# Mutating a helical minibinder against sirohydrochlorin cobaltochelatase

The target is a gammaproteobacterial sirohydrochlorin cobaltochelatase, a type of enzyme that inserts cobalt during vitamin B12 synthesis.

Target sequence: MSNSLLLVAHGSRRESSNDEVRHVAMQLQQQLNKPDIEVYCAFLELASPSIAEGLKHCIETGTQQVTVLPYFLSAGRHVSTDIPAIIKEVQALYPDVDIQIIPHLGAATAIPEVLAQLTIKRINASLSSTQKPENIC

The site spans the target's loops around His10 to Arg14 and Tyr71 to Ser74, along with helical surfaces that include Ser17 to Val24 and Ile111 to Arg122. The binder has 77 residues and meets it with two helices.

Starting binder: GNAAIRARIAELEEQQDDATELANKLMSQLLGAIAAFKKTGKEKYAERTADLVARVKALEKRYDDLEEQIQAQKAKL

Backbone model:
Amino acid sequence: MSNSLLLVAHGSRRESSNDEVRHVAMQLQQQLNKPDIEVYCAFLELASPSIAEGLKHCIETGTQQVTVLPYFLSAGRHVSTDIPAIIKEVQALYPDVDIQIIPHLGAATAIPEVLAQLTIKRINASLSSTQKPENIC
Amino acid sequence: GNAAIRARIAELEEQQDDATELANKLMSQLLGAIAAFKKTGKEKYAERTADLVARVKALEKRYDDLEEQIQAQKAKL
């Protein structure tokens, strides 16, 4: 069983910006370290491949499942409307392939986990300070 | 005229490119800050994570605001 992960970003006329996204995709591939998962990236506009082209490429390599990860922190129009519409169009062309979108990066639990740990550390530091006896004038 | 409108659209699109470029750069830094916090536990990396989250979200909003302005200009053509 093979799976493809498609990291989807906005795209830019400035290729160095698009290369930053491609580098993230390579790092994700290395971190997964799973031979049955191939990581690709695609762009909503202004860069190649487009999302539709990226999806078709994943499918044409023989994958049975494509997982789309939106590389955005906010659930704006792109996450809630634009990307799902493109997925629906491609899904209609390949009804036997499972194309799923997972929560965008901003909804990933890693961010609130870090922020929660910061909050806990600051609360604990404050409690430790208020528990110190007042000894000196 | 239409030439002025198209010039304004091009200016707004350049500002969108600026916002996207910075957002992608800061997003890469955000991933690094999360990893550094998980590795070291140091509060400075959690603080950097919070700062980068806020800045990237602001740039994503700026992109959407610029898109709205671009569509308003295109409607004049």

All structures and binding outcomes here are predictions, untested by experiment. A script picks the mutations, and each variant is compared with the reference, the best design so far.

## E13N + L31E + E47F

Q: What happens when both binder helices change at once?

A: The variant is computed to be unfavorable. Binder Leu31 sits against the target's Val24, Tyr71 and Leu105, and glutamate loses that hydrophobic patch, a plausible cause. Binder Asn13 trades a salt bridge to target Arg13 for a hydrogen bond, while binder Phe47 trades one to target Arg122 for packing.

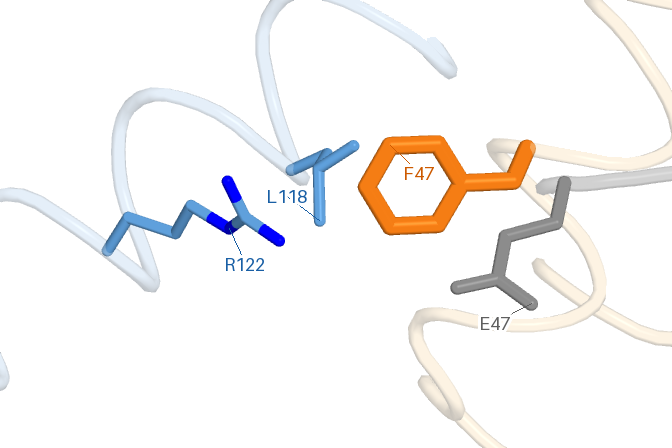
E47F beside target Leu118 and Arg122, with the old side chain gray, the new one orange and target residues blue. Throughout, dashed lines are the polar contacts of just the one model drawn; the text counts only contacts that most of the models share.

## E13I + E60T + Y63L

Q: How do three aliphatic or small side chains fare?

A: The modelled interaction gets much weaker. Binder Glu60 hydrogen-bonds to the backbone of target Leu73 and Ser74 and to the serine's side chain; the shorter threonine only touches Ser74. Binder Leu63 loses tyrosine's bonds to target His10 and Glu45, and binder Ile13 cannot salt-bridge to target Arg13. Any of these losses could contribute.

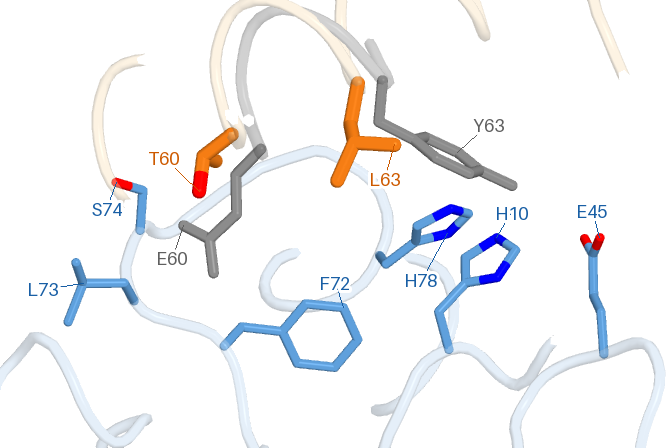
E60T and Y63L near target His10, Glu45, Leu73 and Ser74.

## D17W + T20H + E47Y

Q: What about three aromatic rings?

A: This combination is computed to be unfavorable. All three find target partners: tryptophan meets Arg13 and Leu46, histidine His10, and tyrosine Leu118 and Arg122. But the binder's salt bridges from positions 13, 14, 17, 18 and 47 disappear, which may outweigh the added packing.

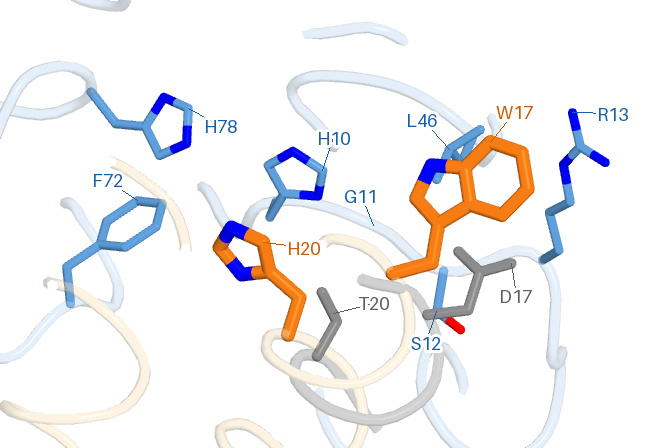
D17W and T20H near target His10, Arg13 and Leu46.

## A50V + E67Q

Q: Does this pair in the second helix matter?

A: The modelled interaction is about the same. Binder Val50 fills out alanine's faint contact with target Leu115, and binder Gln67 has no lasting partner. The extra packing brings no clear gain.

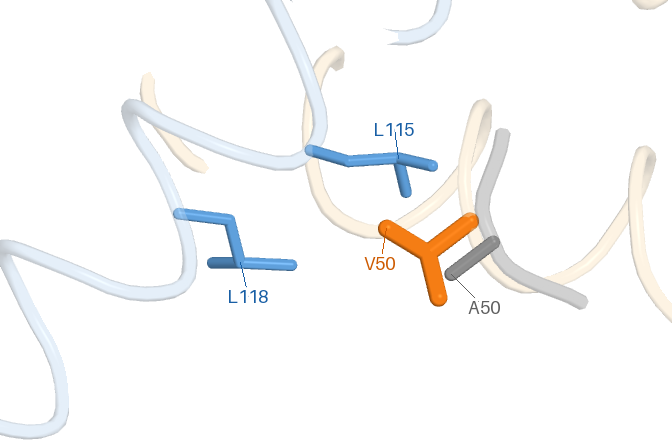
A50V beside target Leu115 and Leu118.

## E60Y

Q: Can tyrosine stand in for binder Glu60?

A: The modelled interaction gets weaker. Tyrosine keeps a hydrogen bond to the backbone of target Leu73 but loses those to Ser74. A carboxylate, with two accepting oxygens, probably suits this loop better than a lone hydroxyl on a bulky ring.

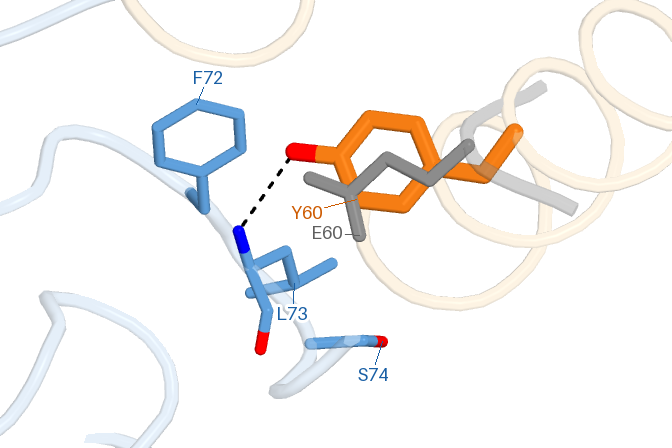
E60Y beside target Phe72, Leu73 and Ser74.

## A46G

Q: What does removing a methyl group from the second helix do?

A: It is computed to be neutral. Binder Ala46 rests against target Leu118, which glycine only grazes, so this small contact seems dispensable.

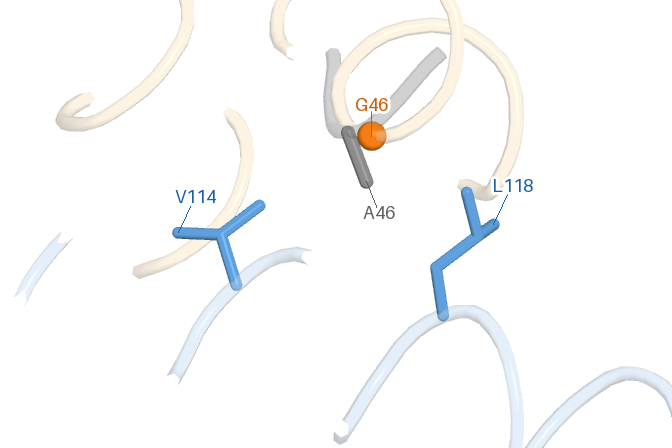
A46G near target Val114 and Leu118.

## S28R

Q: How does a long, positive side chain do midway along the first helix?

A: The modelled interaction hardly changes. Binder Ser28 only brushes the target, whereas arginine reaches its Val24, salt-bridges to its Glu20 and hydrogen-bonds to its His23. These contacts do not explain the flat result.

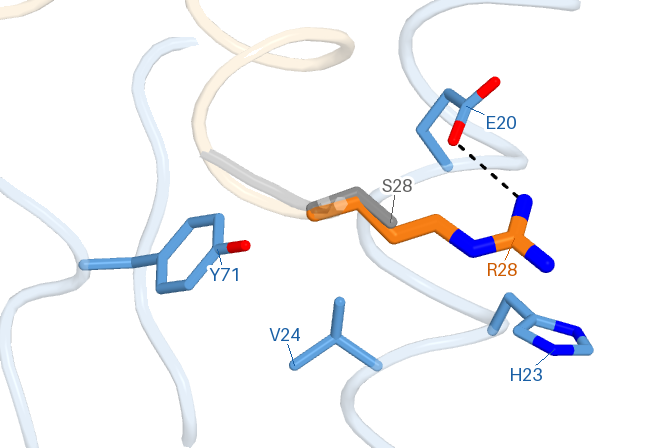
S28R with target Glu20, His23, Val24 and Tyr71.

## T20L + D51S

Q: What comes of one mutation in each helix?

A: The pair is computed to be favorable and becomes the reference. Binder Thr20 skims the target's His10 to Ser12 loop, while leucine settles against Ser12. Binder Gln16 also gains a hydrogen bond to target Arg13. Binder position 51 has no lasting contact either way, so leucine's fit is the likelier cause, though it is not tested alone.

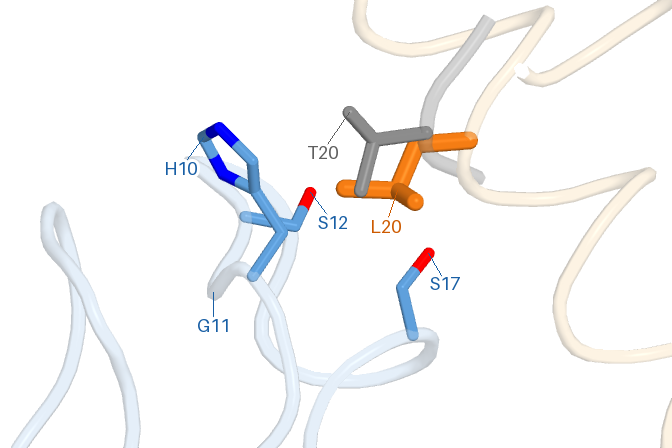
T20L beside target His10, Gly11, Ser12 and Ser17.

## E13Q

Q: What if binder Glu13 loses its charge?

A: The modelled interaction holds level. Glutamine still lies against target Arg13 without the salt bridge, perhaps because binder Asp17 already pairs with that arginine.

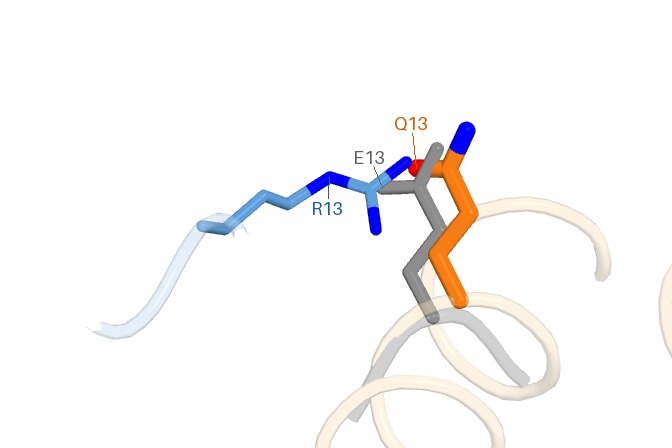
E13Q beside target Arg13.

## L20K + E60K

Q: How do two lysines fare?

A: They are computed to be strongly unfavorable. Binder Lys20 touches target His10 and Ser12 and bonds to the Gly11 backbone. Binder Lys60, however, loses all of glutamate's hold on target Leu73 and Ser74. Lysine cannot accept those hydrogen bonds, making it the main suspect.

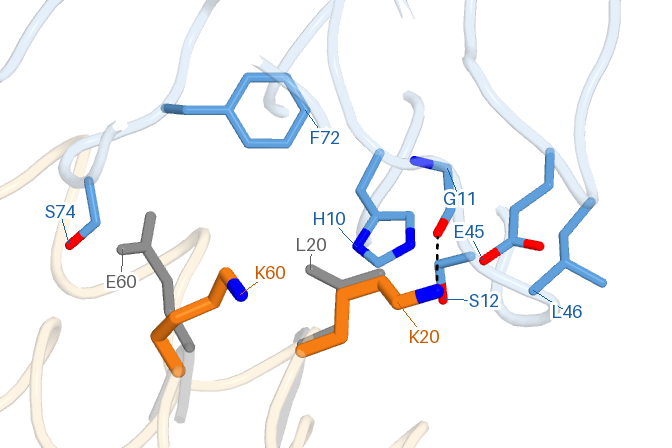
L20K and E60K near target His10, Gly11, Ser12 and Ser74.

## S28R + F37Y

Q: What does arginine do alongside an added hydroxyl?

A: The variant is computed to be neutral. Binder Arg28 again engages target Glu20, His23 and Val24. Binder Tyr37 lies against target Val114 and Gln117 just as phenylalanine does, with no new hydrogen bond.

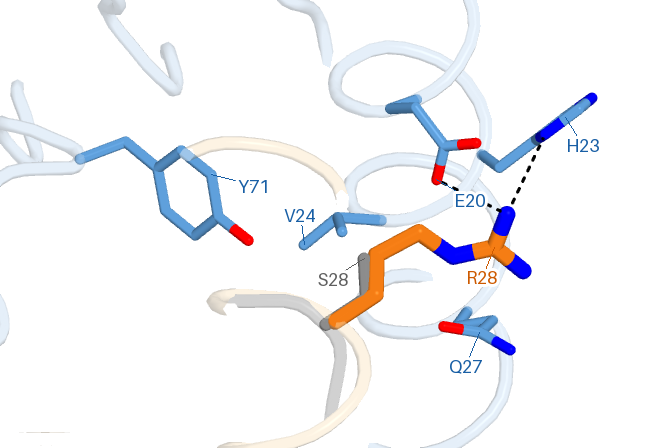
S28R with target Glu20, His23, Val24, Gln27 and Tyr71.

## T49I

Q: Does a more hydrophobic binder position 49 make a difference?

A: The modelled interaction stays much the same. Threonine and isoleucine both contact target Val114. Binder Glu43 and Glu47 lose their salt bridges to target Arg122, apparently at little cost.

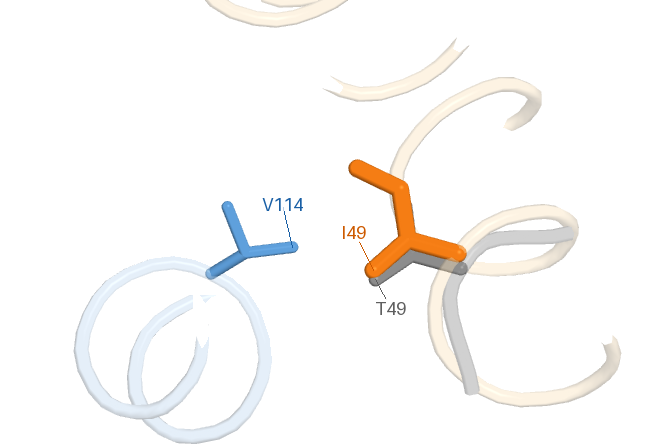
T49I beside target Val114.

## E43P + E47A

Q: What follows from replacing two glutamates early in the second helix?

A: The change is computed to be neutral. Both glutamates touch target Leu118 and pair with Arg122, while proline and alanine make only glancing contact with the target. This again suggests that those salt bridges count for little.

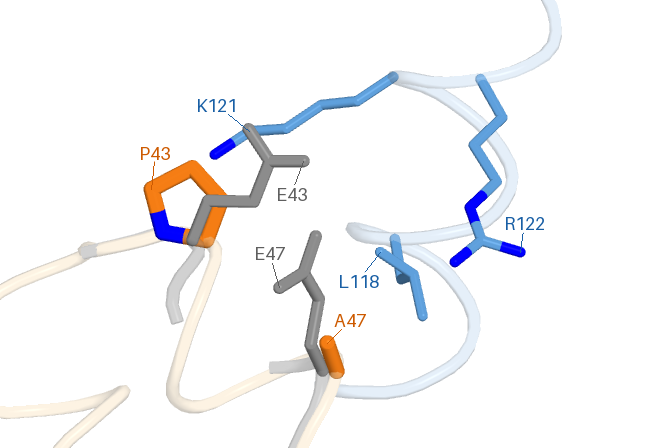
E43P and E47A near target Leu118, Lys121 and Arg122.

## E21R

Q: What does reversing the charge at binder position 21 do?

A: The modelled interaction gets far weaker. Glutamate forms a salt bridge with target Arg14, and arginine puts a positive charge beside it instead. Binder Asp17 also switches its salt bridge from target Arg13 to Arg14. Repulsion probably unsettles this cluster of charges.

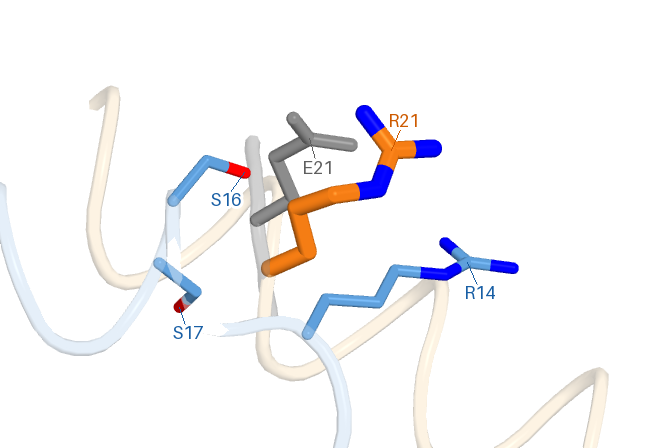
E21R with target Arg14, Ser16 and Ser17.

## A23K + S28T + Y63H

Q: How does this polar trio fare?

A: The modelled interaction gets stronger, and the variant becomes the reference. Binder Lys23 hydrogen-bonds to the backbone of target Tyr71, and binder Thr28 to target Glu20, where the old residues made little or no contact. Binder His63 stays against target His10 but loses tyrosine's hydrogen bond. No single mutation can take the credit.

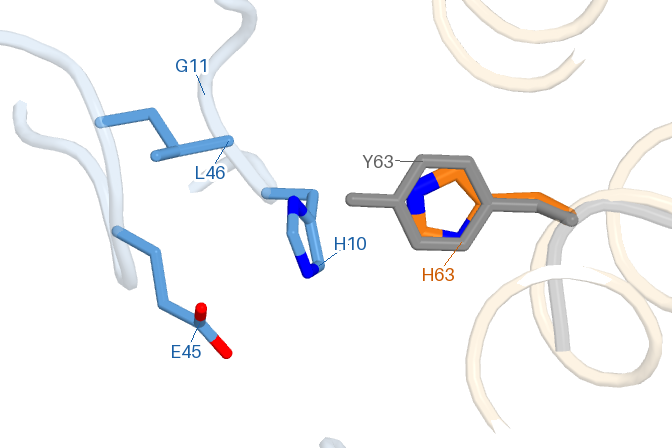
Y63H near target His10, Gly11, Glu45 and Leu46.

## K23Q + E43R

Q: What if one helix loses a positive charge and the other gains one?

A: The result is computed to be neutral. Binder Gln23 drops the bond to target Tyr71, which therefore seems inessential. Binder Arg43 gives up the salt bridge to target Arg122 and only skims Leu118 and Lys121.

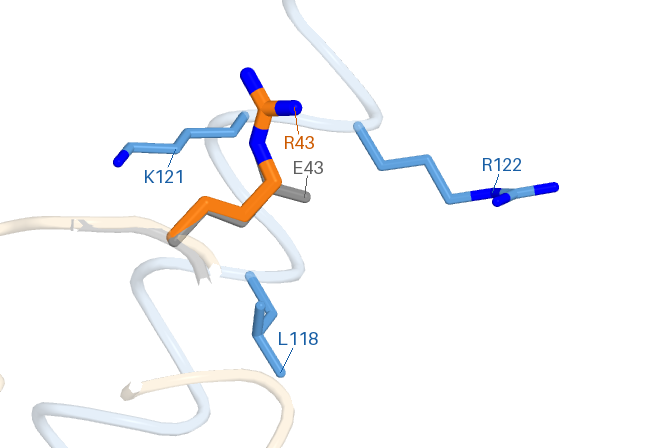
E43R near target Leu118, Lys121 and Arg122.

## E47F + K57Q

Q: How do phenylalanine and glutamine do in the second helix?

A: Together they are computed to be unfavorable. Binder Phe47 loses the salt bridge to target Arg122 and most contact with Leu118, while binder Gln57 touches target Leu73 as lysine does. Alanine at binder position 47 loses similar contacts harmlessly, so the contacts leave this result unexplained.

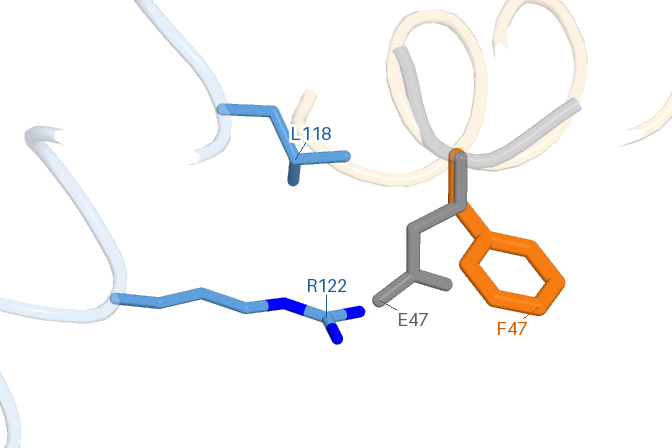
E47F near target Leu118 and Arg122.

## N24F

Q: What happens when binder Asn24 becomes aromatic?

A: The mutation is computed to be favorable and joins the reference. Asparagine hydrogen-bonds to the backbone of target Ser17 and touches Glu20. Phenylalanine instead nestles among the target's Ala9, Ser17, Val21 and Tyr71. Burying a ring in this largely nonpolar pocket likely outweighs the lost bonds, including binder Lys23's to target Tyr71.

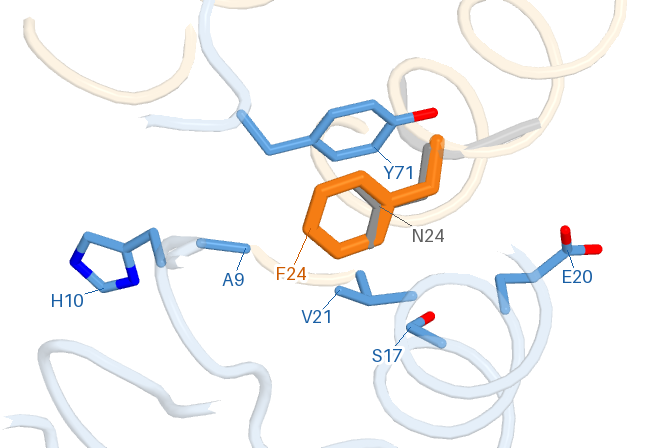
N24F among target Ala9, Ser17, Val21 and Tyr71.

## K44A + K61E

Q: Does replacing two lysines in the second helix matter?

A: The modelled interaction is essentially unchanged, and the reference stays. Neither position has a lasting contact with the target, before or after.

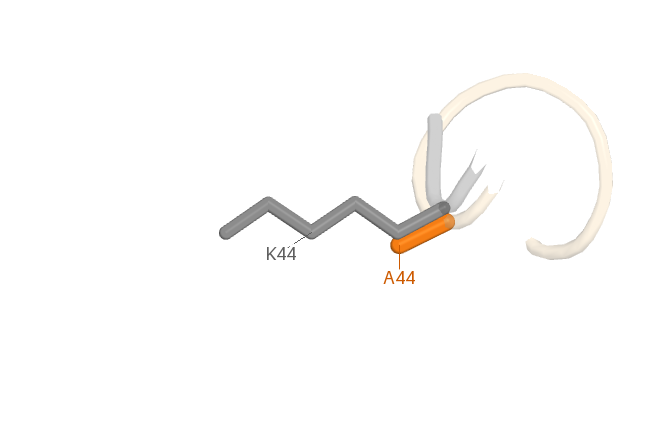
K44A, with no target residue close enough to draw.

## The best design

The best design carries T20L + D51S, A23K + S28T + Y63H and N24F. Its interface is predicted with confidence, and its modelled interaction is much stronger than the starting binder's.

Final binder: GNAAIRARIAELEEQQDDALELKFKLMTQLLGAIAAFKKTGKEKYAERTASLVARVKALEKRHDDLEEQIQAQKAKL

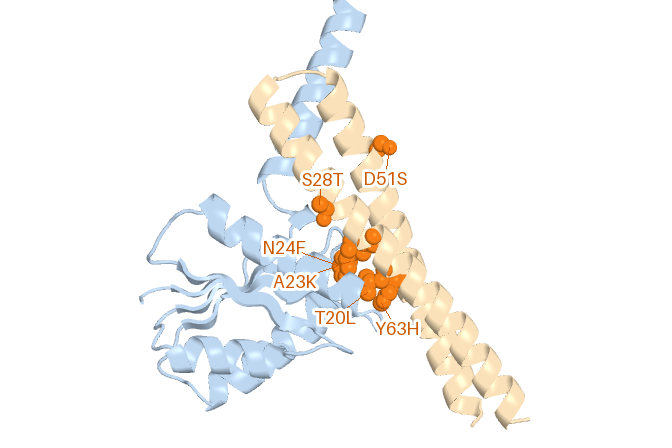
The final complex, with the target pale blue, the binder pale orange and side chains that differ from the start as orange spheres.

## What this target wants from a binder

The predictions favor a hydrophobic core with well-placed acids around it. The clearest single gain is phenylalanine at binder position 24, facing the target's Ala9, Val21 and Tyr71. Binder Met27, Leu30, Leu31, Val53 and Val56 extend the nonpolar contact over target Tyr71 to Leu73, Leu105 and Ile111. Leucine at binder position 20 and the Lys23, Thr28 and His63 trio are favored too, though only as parts of combined changes.

Two acids stand out in the models: binder Glu60, hydrogen-bonding to target Leu73 and Ser74, and binder Glu21, opposite target Arg14. The salt bridge from binder Glu13 and those to target Arg122 appear more expendable.

The predictions argue against replacing binder Glu60 or putting a positive charge at position 21. With less certainty, since other mutations accompany them, they also discourage a charge at binder position 31 and aromatic rings at 17 or 47.